This site on a DUF559 domain-containing protein from Alphaproteobacteria poses a mixed chemical problem: a binder must cover hydrophobic side chains on a helix and a neighboring strand while accommodating the charged and polar groups among them. Here the binder is a nanobody, examined as a ranked series of variants. Both the structures and the effects on binding are computational predictions, not experimental measurements.

Target: MVEKRLTGTARKLRGDPTEAEKMLWTRLRAGQIDGFKFVRQFPIGAHVADFACRGARLVIELDGGQHASSDSDAPRTALIEAHGYRVIRFWNHDVLANMDGVLESIRAELMLARNRGPLLP

Starting nanobody: EVQLVESGGGLVQPGGSLTLSCAASGFTFSEEVMAWYRQAPGKKRELVAGITPGDPTLYMDSVKGRFTISRDNAKNSVYLQMNSLRAEDTAVYYCATVEISGHFVKMVWGQGTLVTVSS

Computed backbone of the complex, before any changes:
Amino acid sequence: MVEKRLTGTARKLRGDPTEAEKMLWTRLRAGQIDGFKFVRQFPIGAHVADFACRGARLVIELDGGQHASSDSDAPRTALIEAHGYRVIRFWNHDVLANMDGVLESIRAELMLARNRGPLLP
Amino acid sequence: EVQLVESGGGLVQPGGSLTLSCAASGFTFSEEVMAWYRQAPGKKRELVAGITPGDPTLYMDSVKGRFTISRDNAKNSVYLQMNSLRAEDTAVYYCATVEISGHFVKMVWGQGTLVTVSS
Repeated sequence: MVEKRLTGTARKLRGDPTEAEKMLWTRLRAGQIDGFKFVRQFPIGAHVADFACRGARLVIELDGGQHASSDSDAPRTALIEAHGYRVIRFWNHDVLANMDGVLESIRAELMLARNRGPLLP
Repeated sequence: EVQLVESGGGLVQPGGSLTLSCAASGFTFSEEVMAWYRQAPGKKRELVAGITPGDPTLYMDSVKGRFTISRDNAKNSVYLQMNSLRAEDTAVYYCATVEISGHFVKMVWGQGTLVTVSS
């Protein structure tokens, strides 16, 4: 078993999920996208979502390319949706290599959230 | 597959008008946000206007009052009416939407149509 000594360096070389989360956060924080406020590590029931905008009821999750079985993804998605949030996902490699596309997709989803009616007080 | 085809670009004088069209296929058009983006040479692509399924619209500040986005769900088409055109409106204009697969999201773009505003 040799996995211990390779973990940190290999993760950095492969685009560590923590790095993708850091990069996206630098672009979401402080209302940079049309004034929408995001938070990190947002608790929803028994899960912690990577990012959330409560005003738009939008959860964003990043995925490292490991495709969990649809069974494990479906229960988490259903729980988040049961709390009134829409879930969208991006691959970590898209965040790292195509940040502009990711940000425009997020803007489009925020526009949809405004159209979904009276989530707003 | 999602396909977006823009048309209507051309050469126009300052103060002139153009209407851009985008024919969409491969998705449920009436349920999605449609948008127009533009990219001037050497610049990043930027949002110009967006329209939601229920007709609420969004415009960048510099085009408010001059540009109007609209959609026709029966024809699966979105339009951009551009009036009072200025030299700074010169760009390739792209129709765009969001494609969703298993909650994964990406932008889909058309090939673009060139608008040149020049004397």

Numbering is sequential along each chain and follows no antibody scheme. Each candidate changes the nanobody and is compared with the parent, the best design so far.

## Candidate 1: I100V and V105K

In CDR3, Ile100 grazes target Arg86 and Glu109, while Val105 rests against target Ile88 and Phe90 and forms a backbone hydrogen bond with Arg89. The pair is expected to hurt badly, and no reliable pose emerges. Burying lysine's charge is a plausible cause, though neither change is isolated.

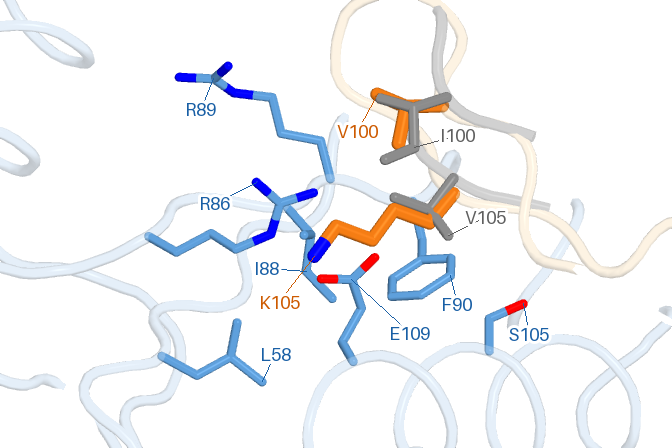
I100V and V105K overlaid on the parent's pose near target Ile88, Phe90 and Glu109, with old side chains gray, new ones orange and target residues blue. Dashes in these pictures mark polar contacts in a single prediction; the description keeps to bonds found in a majority of the models.

## Candidate 2: G50L

Gly50 in CDR2 just reaches target Met111. Leucine is expected to hurt severely. The model cannot place this binder confidently, perhaps because there is no room for a large side chain.

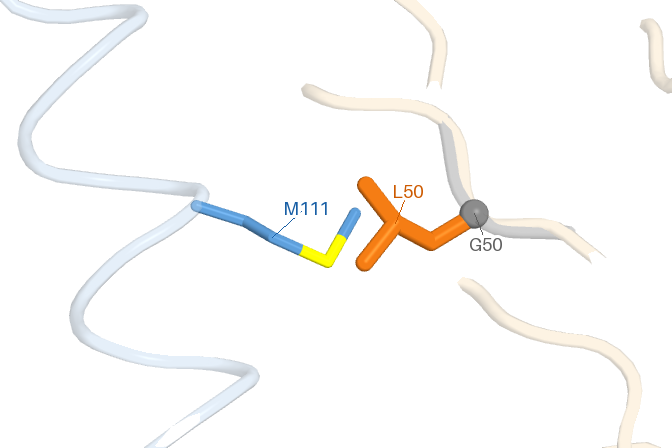
G50L overlaid on the parent's pose beside target Met111.

## Candidate 3: H103G

His103 in CDR3 contacts target Thr77 and Val87, hydrogen-bonds to Glu81 and pairs its backbone with that of Arg89. Swapping in glycine is expected to hurt. The pose is uncertain, but removing the ring presumably sacrifices its contacts and loosens the loop.

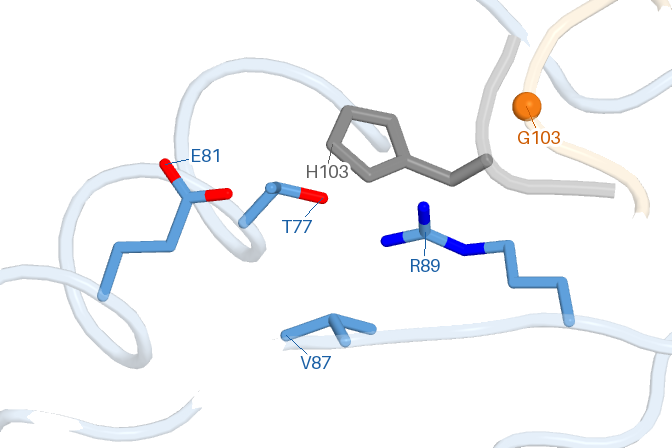
H103G with target Thr77, Glu81, Val87 and Arg89.

## Candidate 4: T52L

CDR2's Thr52 lies against target Met111 and Asn115, hydrogen-bonding to the latter. This change is expected to hurt, and leaves the binding geometry unresolved. Leucine is bulkier and has no hydroxyl, either of which could matter.

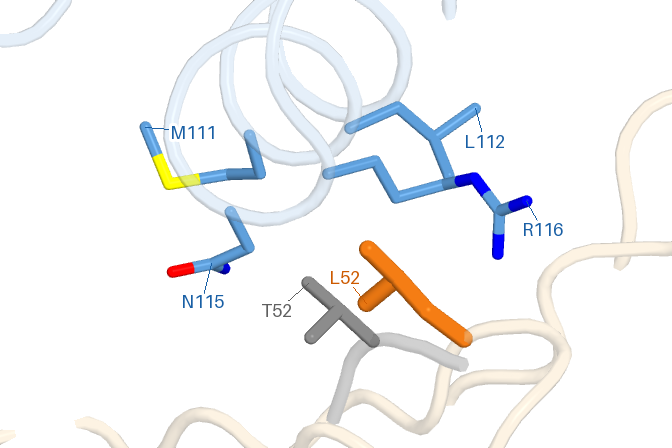
T52L near target Met111 and Asn115.

## Candidate 5: H103W and F104E

His103 bonds to target Glu81, and its CDR3 neighbor Phe104 nestles among target Asp63, Arg89, Phe90 and Trp91. Replacing both is expected to hurt greatly. No dependable pose results; glutamate may forfeit aromatic packing and repel Asp63, but tryptophan could also contribute.

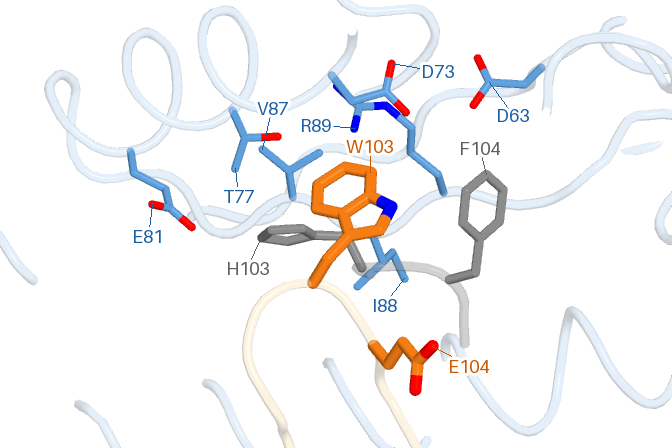
H103W and F104E near target Asp63, Glu81 and Arg89.

## Candidate 6: V105F

Val105 occupies the patch formed by target Ile88 and Phe90. Phenylalanine here is expected to hurt, with no convincing bound arrangement. Hydrophobicity alone seems insufficient, and valine's compact, strand-favoring shape probably fits better.

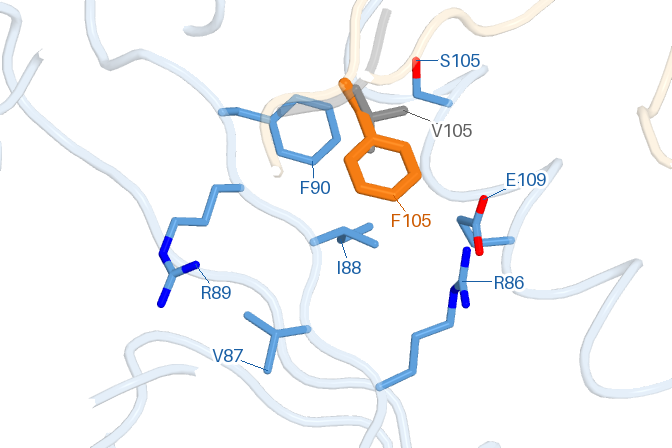
V105F beside target Ile88, Arg89 and Phe90.

## Candidate 7: H103W

This time His103, which touches target Thr77, Glu81 and Val87, changes alone. Tryptophan is expected to hurt. Its placement is unclear, but the larger ring probably cannot reproduce histidine's bonding geometry. The heavier loss in candidate 5 suggests that F104E adds damage there.

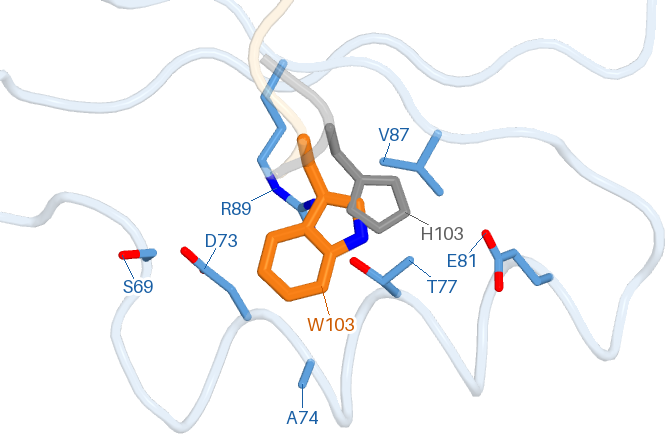
H103W among target Thr77, Glu81 and Val87.

## Candidate 8: L58K

Leu58 in CDR2 leans on target Met111. Lysine is expected to help greatly, and this candidate becomes the parent. Lys58 keeps the Met111 contact and adds a salt bridge to target Asp34. Its hydrocarbon stem apparently substitutes for leucine, while the new charge pair seems to outweigh repulsion from nearby target Arg114.

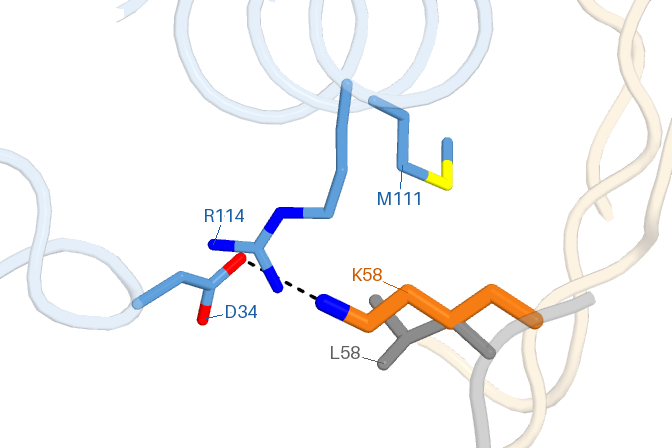
L58K with target Asp34, Met111 and Arg114.

## Candidate 9: P56S and F104Y

Pro56 in CDR2 skims target Asn115, while Phe104 meets target Asp63, Arg89, Phe90 and Trp91. Together the changes are expected to help, and both carry forward. Ser56 remains a marginal contact, whereas Tyr104 preserves the ring packing and adds a hydrogen bond to Asp63. That bond is a plausible explanation, although the two contributions are not separated.

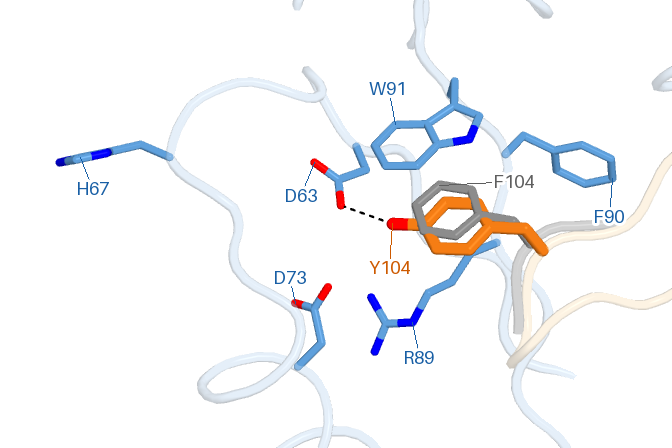
F104Y with target Asp63, Arg89, Phe90 and Trp91.

## Candidate 10: K58G and Y104F

Lys58 engages target Asp34 and Met111, and Tyr104 bonds to target Asp63. The combination is expected to hurt sharply, yielding no trustworthy pose. Losing both the charged side chain and the hydroxyl likely removes two polar anchors at once.

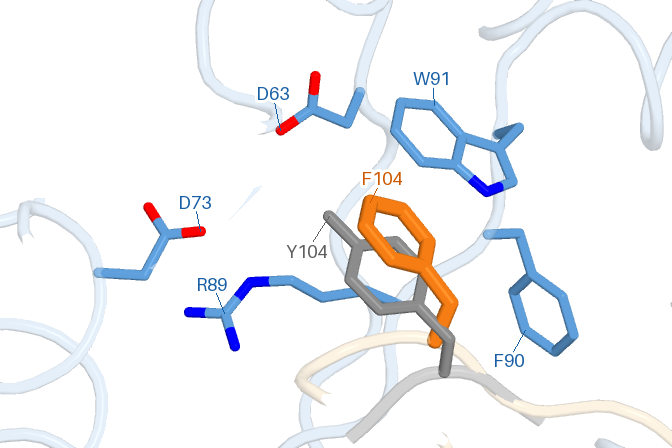
Y104F near target Asp63 and Trp91.

## Candidate 11: H103M

In this parent, His103 touches target Thr77, Val87 and Arg89 and still bonds to Glu81. Methionine is expected to hurt considerably. It retains the packing and backbone bond with Arg89 but loses the other contacts. Alongside glycine and tryptophan, this suggests that histidine's particular shape and polarity matter.

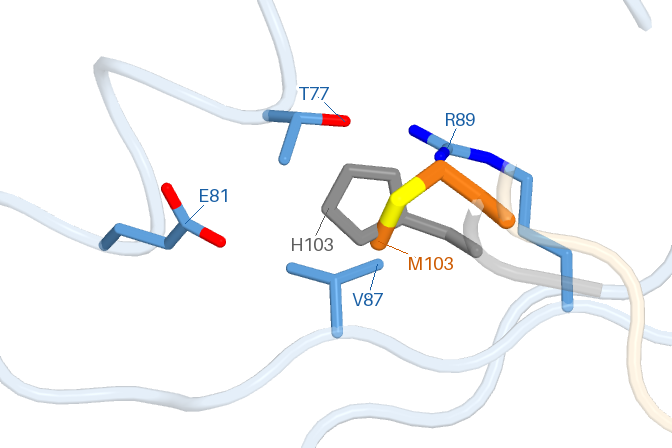
H103M with target Thr77, Glu81, Val87 and Arg89.

## Candidate 12: G50R and T52L

Gly50 lightly touches target Met111, while Thr52 contacts it and bonds to target Asn115. Changing both is expected to hurt badly, and the complex cannot be modeled confidently. T52L is already unfavorable alone in an earlier parent, and arginine may add crowding.

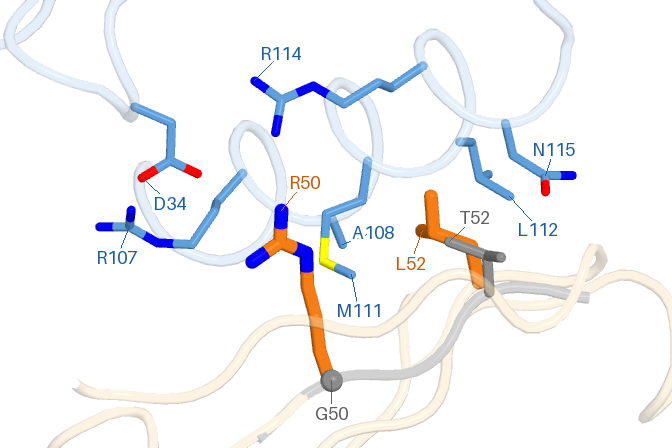
G50R and T52L overlaid on the parent's pose near target Met111 and Asn115.

## Candidate 13: V98T

Val98 in CDR3 sits against target Ser105. The similarly sized threonine is expected to hurt a great deal. It still touches Ser105, so the contacts do not explain the loss.

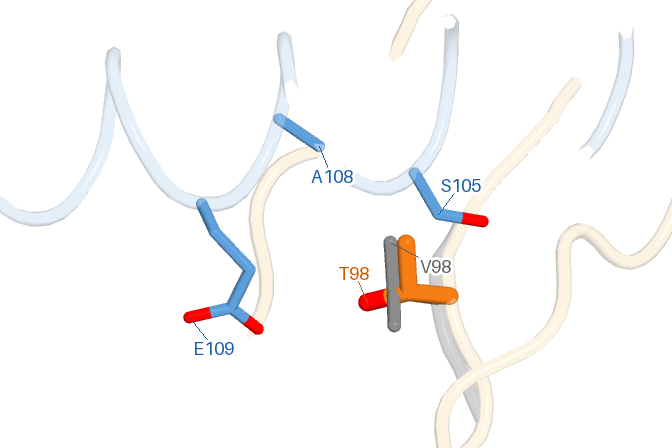
V98T near target Ser105, Ala108 and Glu109.

## Candidate 14: T52S and K58S

Thr52 bonds to target Asn115, Lys58 pairs with target Asp34, and both touch target Met111. Two serines are expected to hurt severely. With no settled pose, a reasonable guess is that the shorter side chains cover Met111 poorly and give up the salt bridge.

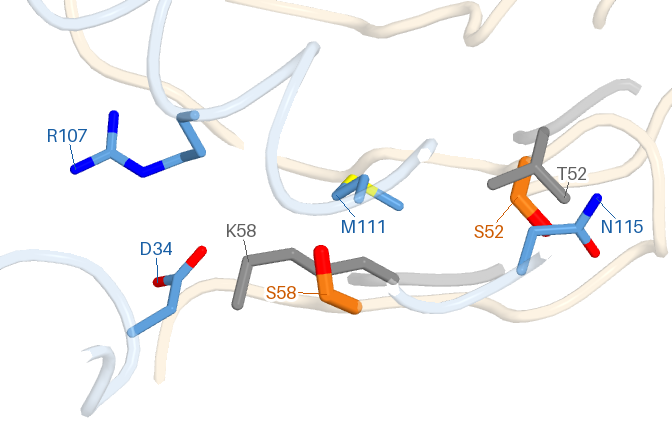
T52S and K58S with target Asp34, Met111 and Asn115.

## Candidate 15: I100R

Ile100 makes only glancing contact with target Arg86 and Glu109. Arginine is expected to help, and joins the parent. It forms a salt bridge with Glu109, which apparently outweighs both the like charge of Arg86 and a lost contact between binder Met107 and target Gly101.

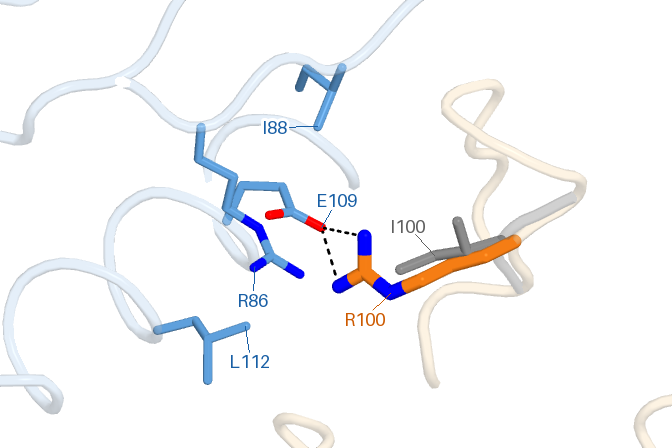
I100R near target Arg86 and Glu109.

## Candidate 16: G54W

Gly54 in CDR2 hydrogen-bonds through its backbone to target Asn115. Tryptophan is expected to make little difference, so the parent stays. The ring lies against target Leu112, Asn115 and Arg116, but binder Thr52 loses its bond to Asn115, possibly canceling the gain.

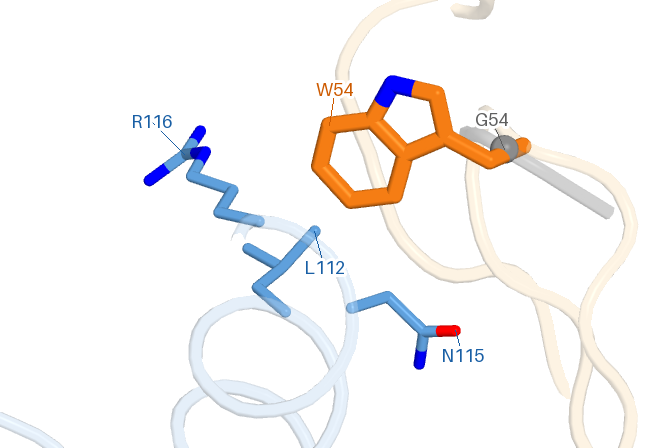
G54W beside target Leu112, Asn115 and Arg116.

## The best design and what the target favors

Candidate 15 ranks best, carrying P56S, L58K, I100R and F104Y. Its interface is modeled confidently, and it is predicted to bind far better than the start.

Final nanobody: EVQLVESGGGLVQPGGSLTLSCAASGFTFSEEVMAWYRQAPGKKRELVAGITPGDSTKYMDSVKGRFTISRDNAKNSVYLQMNSLRAEDTAVYYCATVERSGHYVKMVWGQGTLVTVSS

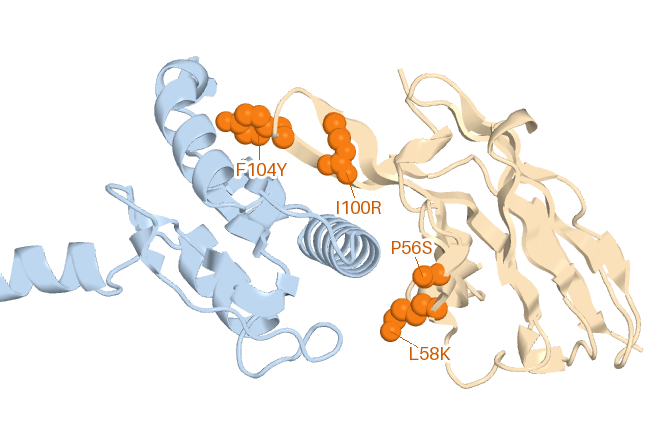
The final complex, with the target pale blue, the binder pale orange and side chains that differ from the start as orange spheres.

Along the target's strand, the predictions favor a CDR3 that pairs its backbone with Arg89. That loop does best with histidine at 103 for target Glu81, an aromatic ring at 104 (probably tyrosine, to reach target Asp63), and compact valine at 105 against target Ile88 and Phe90.

Along the helix, binder Val33 and Pro53 cover the target's Met111 and Leu112 patch, while binder Tyr37 and Met107 engage target Glu104, though none of these binder positions is varied. The predictions also favor keeping binder Gly50, Thr52 and Val98. Long, positive side chains at binder positions 58 and 100 are expected to help by reaching target Asp34 and Glu109.

The models argue against extra bulk at binder positions 50, 52 and 105, against replacing His103 and against threonine at 98. Charge at 104 or 105 and short side chains at 58 also look unfavorable, although that evidence comes only from paired changes.